The starting design, an 85-residue minibinder, lays its third helix against the HMA domain of the Arabidopsis thaliana copper-transporting ATPase RAN1, with support from its first helix and first strand.

Target: DKLVLRVDGILNELDAQVLEGILTRLNGVRQFRLDRISGELEVVFDPEVVSSRSLVDGIEEDGFGKF

Starting design: SNISRERVEEILRRVSEKFLRDPDNLNRIFLEETRDLSEEEKEFMGRRVVGLAAGIMRRLGRPDKVRNLEVVRDEGGNIVIARVQ

A model of the two together, with the target as the first chain:
Amino acid sequence: DKLVLRVDGILNELDAQVLEGILTRLNGVRQFRLDRISGELEVVFDPEVVSSRSLVDGIEEDGFGKF
Amino acid sequence: SNISRERVEEILRRVSEKFLRDPDNLNRIFLEETRDLSEEEKEFMGRRVVGLAAGIMRRLGRPDKVRNLEVVRDEGGNIVIARVQ
Repeated sequence: DKLVLRVDGILNELDAQVLEGILTRLNGVRQFRLDRISGELEVVFDPEVVSSRSLVDGIEEDGFGKF
Repeated sequence: SNISRERVEEILRRVSEKFLRDPDNLNRIFLEETRDLSEEEKEFMGRRVVGLAAGIMRRLGRPDKVRNLEVVRDEGGNIVIARVQ
């Protein structure tokens, strides 16, 4: 499955590195692509391991949510 | 109360520098750099610090090295970064 969302709070290399690190640690995330300029995040995940709701909730909890 | 974006970036920059020189001591580095923060702020920063360490190790080709690190409370109630199973 694929999730596409716009994340807030990423506008420099450290923020991008943090988010990419968080995604790398998540079980069920197969691939991701982050556009650091626009904040567009595309995540390919295994719905048998993690839900899209759980992914969105986790990203928001870590400070990258929408305003 | 709210930690500013500028303060967050400064902490992450300092953690990044120290972690690259001393990758086995992320918790000590975290505690040093966040000692003046509230518990809520430490918890927020802890998740970002773990993410930063994971991002660094991903770029070094070793993302599994930090997979089991979590922000937890120790027996004294302190917010720390520890390896969990």

All structures and binding outcomes here are computed, not measured. Mutations always refer to the binder.

Trial 1 makes R13→V, R47→K and R59→S, and predicted binding is essentially unchanged. V13 in helix 1 rests against target L14. In helix 3, K47 pairs with target E61 instead of D62, and S59 gives up salt bridges to target E13 and E20. The mutations are not kept.

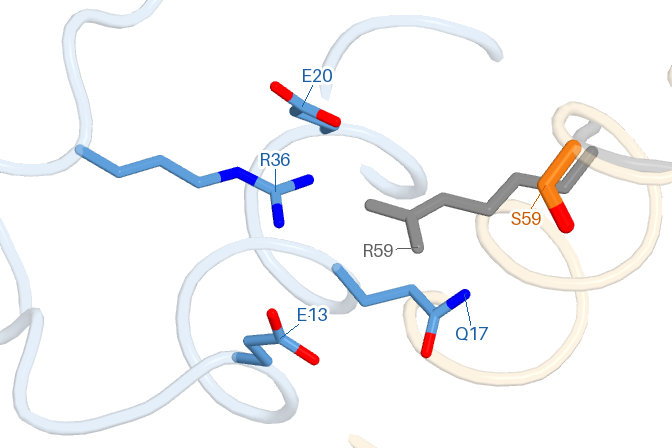
R59→S near target E13, E20 and R36, with the old side chain gray, the new one orange and target residues blue. Only one of the repeated predictions is pictured each time, with dashes for its possible hydrogen bonds; the text goes by what most predictions agree on, which may be fewer bonds.

With E9→Q, R47→N and R59→N in trial 2, predicted binding is again about the same. Q9 in helix 1 replaces a like-charge encounter with target D15 by a hydrogen bond, while both asparagines forfeit salt bridges. Those bridges may be dispensable, or their loss offset. The start remains the running best.

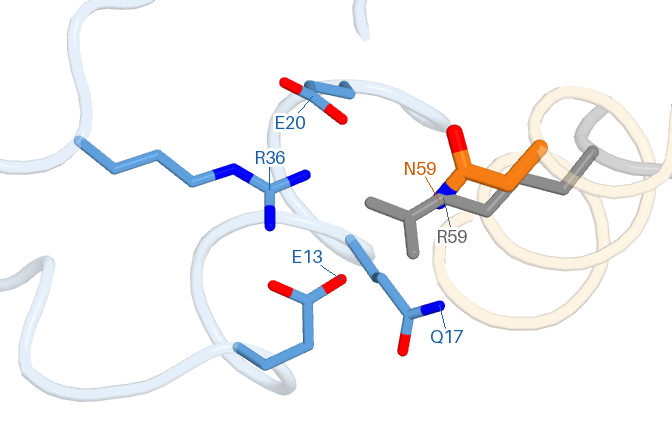
R59→N with target E13, Q17, E20 and R36.

Trial 3, combining A54→V, R58→M and R59→H in helix 3, is expected to give a weaker binder. V54 adds packing against target T24, but both salt bridges to target E20 disappear, along with contact between position 58 and target F32. The losses plausibly outweigh the gain.

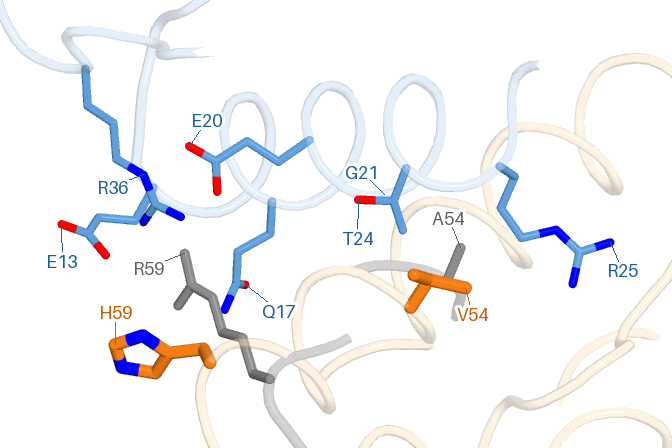
A54→V and R59→H with target Q17, E20, T24 and R25.

Trial 4 introduces R58→Y, V66→A and L69→Y, and predicted binding is improved. Y58 trades a salt bridge for aromatic packing across target E20, T24 and F32. In the following loop, A66 gains a backbone hydrogen bond to target R25, which binder R67 now also engages; Y69 in strand 1 preserves its backbone bond there. A closer-seated loop may contribute, and this design becomes the running best.

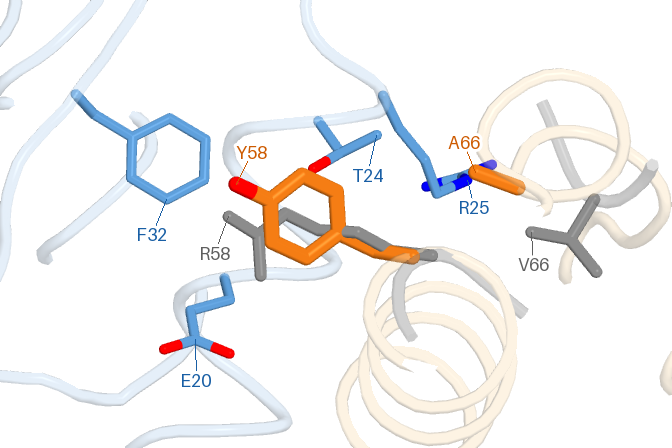
R58→Y and V66→A with target E20, T24, R25 and F32.

After R48→K, R67→A and E70→D in trial 5, predicted binding is reduced. K48 in helix 3 loses the salt bridge to target D15 and the packing against V18 and F64. The shorter A67 and D70 scarcely reach target R25, so either site could be responsible.

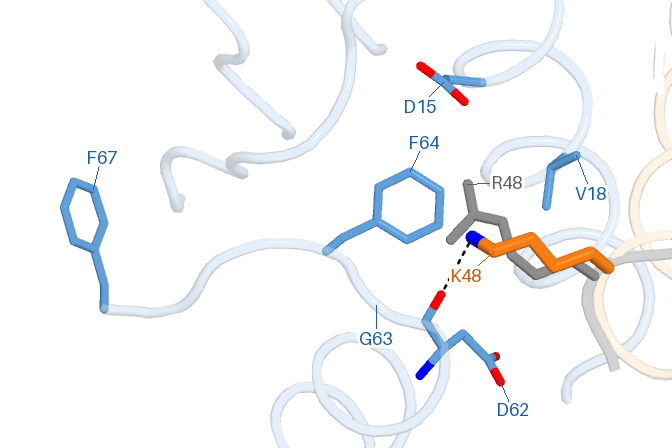
R48→K with target D15, V18, D62 and F64.

Trial 6 tests S16→I, F44→I and R47→Y, giving what is expected to be a much weaker binder. I16 in helix 1 meets target L14, but I44 and Y47 let go of target E61, D62 and G63, probably loosening this end of helix 3.

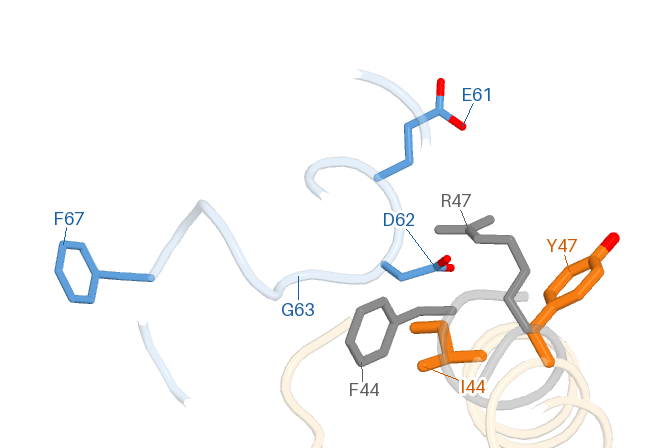
R47→Y and F44→I with target E61, D62 and G63.

In trial 7, L52→V, A54→L and A66→W sharply reduce predicted binding. The complex cannot be modelled reliably, so the new contacts are unknown. Binder A54 sits against target G21 and R25, where leucine may be too bulky, while shortening L52 could weaken packing with target Q17 and V18.

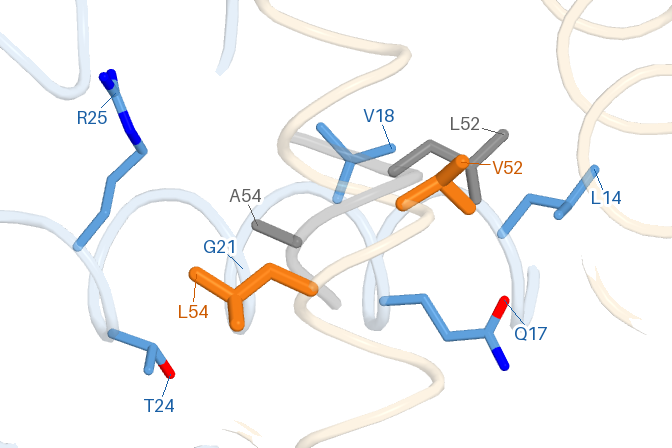
A54→L and L52→V with target Q17, V18, G21 and R25.

Trial 8 brings R13→L, R48→N and V50→E, and predicted binding is greatly reduced, with no dependable placement of the binder. Asparagine may be too short and polar to cover target V18 and F64, and glutamate replaces a nonpolar helix 3 contact with target R25.

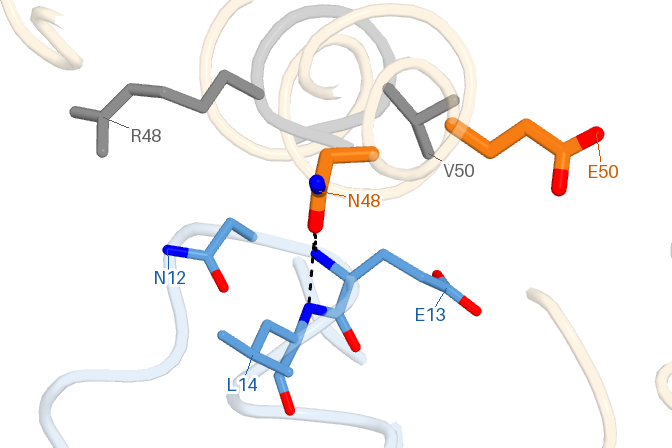
R48→N and V50→E with target N12, E13 and L14, the old binder overlaid on the new pose.

The design carrying R5→N, E9→S and A54→N, trial 9, is expected to be a weaker binder. N54 still lies against target G21 and R25. The likelier cost is in helix 1, where the shorter side chains lose hydrogen bonds to target G9 and N12 and a salt bridge to D15.

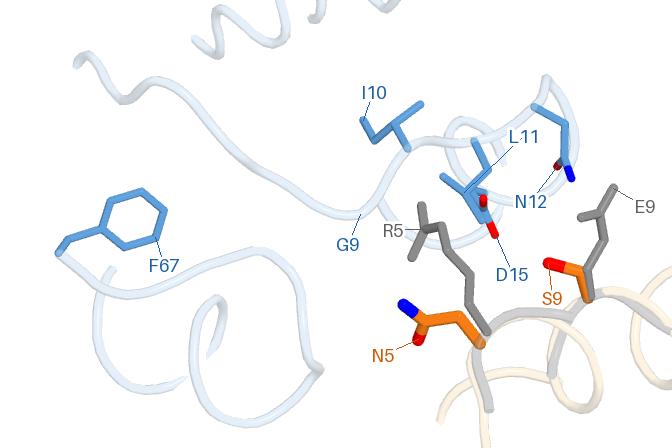
R5→N and E9→S with target G9, L11, N12 and D15.

Trial 10 makes I3→L, L52→I and I56→T, leaving predicted binding about level. L3 stays off the interface, I52 retains packing with target Q17 and V18, and T56 in helix 3 hydrogen-bonds to Q17. Binder R47, however, loses its salt bridge to target D62. The trial 4 design remains the running best.

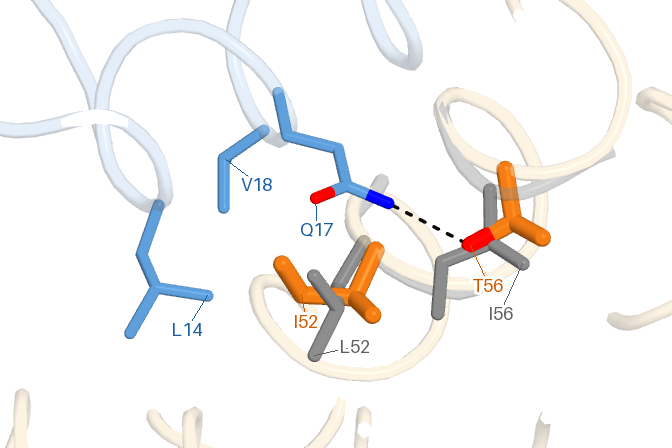
L52→I and I56→T with target L14, Q17 and V18.

With R5→I, V50→W and R59→K in trial 11, predicted binding is greatly reduced and the binder's position is uncertain. K59 conserves charge, but isoleucine cannot reproduce the polar bonds to target G9 and D15, and tryptophan may crowd target R25.

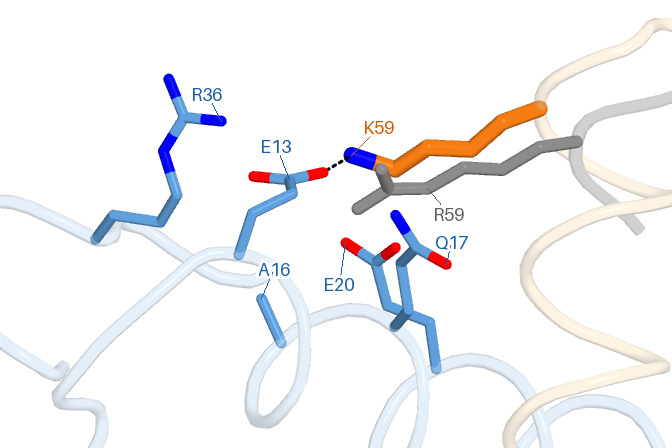
R59→K with target E13, Q17, E20 and R36.

Trial 12, comprising G51→R, A54→Q and Y58→I, is expected to yield a far weaker binder. No trustworthy complex emerges. Binder G51 in helix 3 lies opposite target V18, G21 and I22, so long side chains there and at position 54 could hold the helices apart.

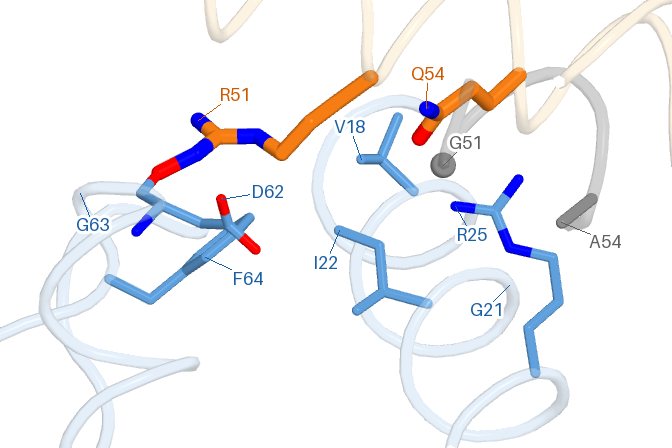
G51→R and A54→Q with target V18, G21, I22 and R25.

Trial 13 applies F44→V, Y58→W and A66→D, and predicted binding is effectively unchanged. W58 covers the same patch as tyrosine, and D66 keeps the bond to target R25, as suits a backbone interaction. V44 loses contact with target G63 at little apparent cost. None is retained.

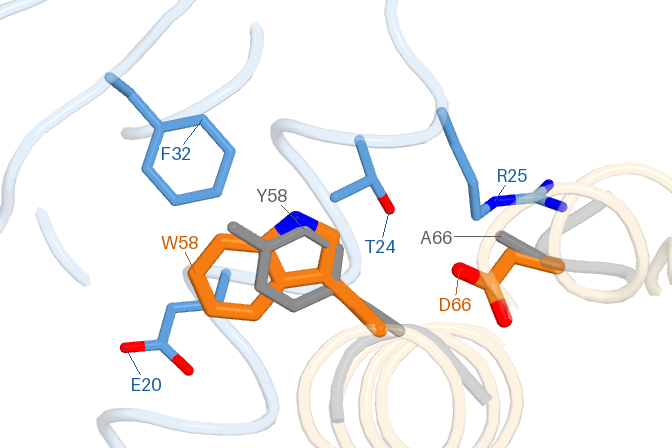
Y58→W and A66→D with target E20, T24, R25 and F32.

In trial 14, R13→E, R48→L and N78→R produce what is expected to be a stronger binder. L48 gives up the salt bridge to target D15 but nestles against V18 and D62. E13 withdraws from target L14, while binder L12 gains contact with target L14 and V18; R78 in strand 2 makes no lasting contact. Better nonpolar packing is a plausible cause, and all three mutations enter the running best.

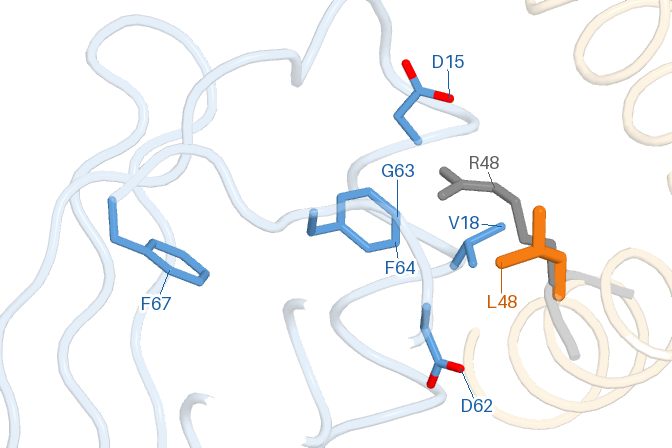
R48→L with target D15, V18, D62 and F64.

Trial 15 makes N25→S, Y58→N and R59→E, and predicted binding is improved. Binder R59 pairs with target E13 and E20 but sits near the like-charged target R36; E59 instead forms a salt bridge with R36 and a hydrogen bond with target Q17. N58 sheds the aromatic packing and S25 lies in a loop off the interface, so the charge reversal is the likeliest contributor, although it is not tested alone. This becomes the running best.

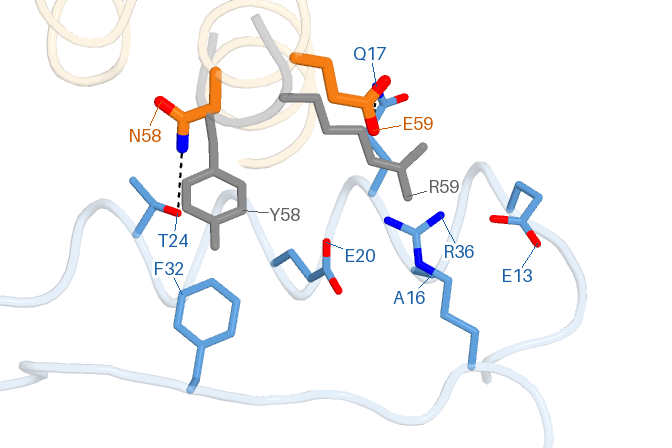
R59→E and Y58→N with target Q17, E20, T24 and R36.

After G51→A, N68→Y and Y69→F in trial 16, predicted binding is greatly reduced, and the model settles on no reliable arrangement. In the running best, loop residue N68 has no stable contact and Y69 bonds to target R25 through its backbone. Suspicion therefore falls on position 51, where even a methyl group may not fit.

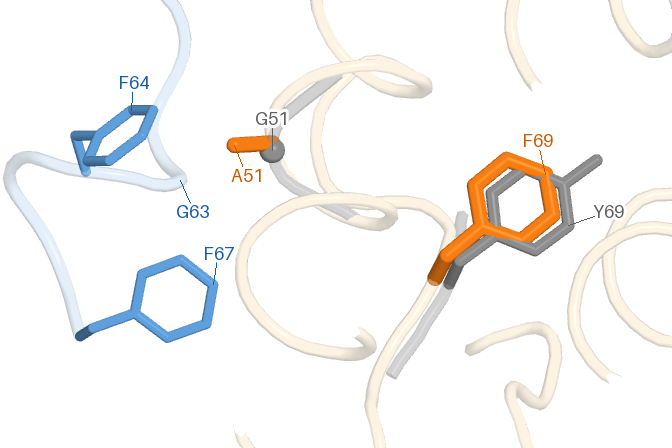
G51→A and Y69→F with target G63, F64 and F67, the old binder overlaid on the new pose.

The best design overall comes from trial 15 and is expected to be a far stronger binder than the start. It carries R13→E, N25→S, R48→L, R58→N, R59→E, V66→A, L69→Y and N78→R.

Final design: SNISRERVEEILERVSEKFLRDPDSLNRIFLEETRDLSEEEKEFMGRLVVGLAAGIMNELGRPDKARNYEVVRDEGGRIVIARVQ

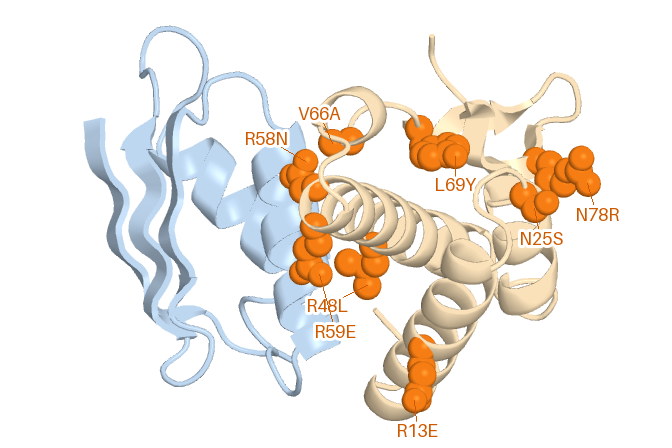
The final complex, with the target pale blue, the binder pale orange and side chains that differ from the start as orange spheres.

The predictions favor a close-fitting third helix with a nonpolar center. Binder L48 and L52, joined by L12 from helix 1, cover target V18, while G51, A54 and V50 offer small side chains, or none, to the stretch from target V18 to R25. Polar partners surround this center: binder R47 for target E61 and D62, E59 for target Q17 and R36, and R67 with the backbone of position 69 for target R25. Position 58 appears tolerant, with aromatic or small polar residues.

The predictions disfavor enlarging binder G51, placing bulky residues at 50 or 54, and shortening R5, E9 or R67. Because every mutation is tested alongside others, each of these preferences remains an inference.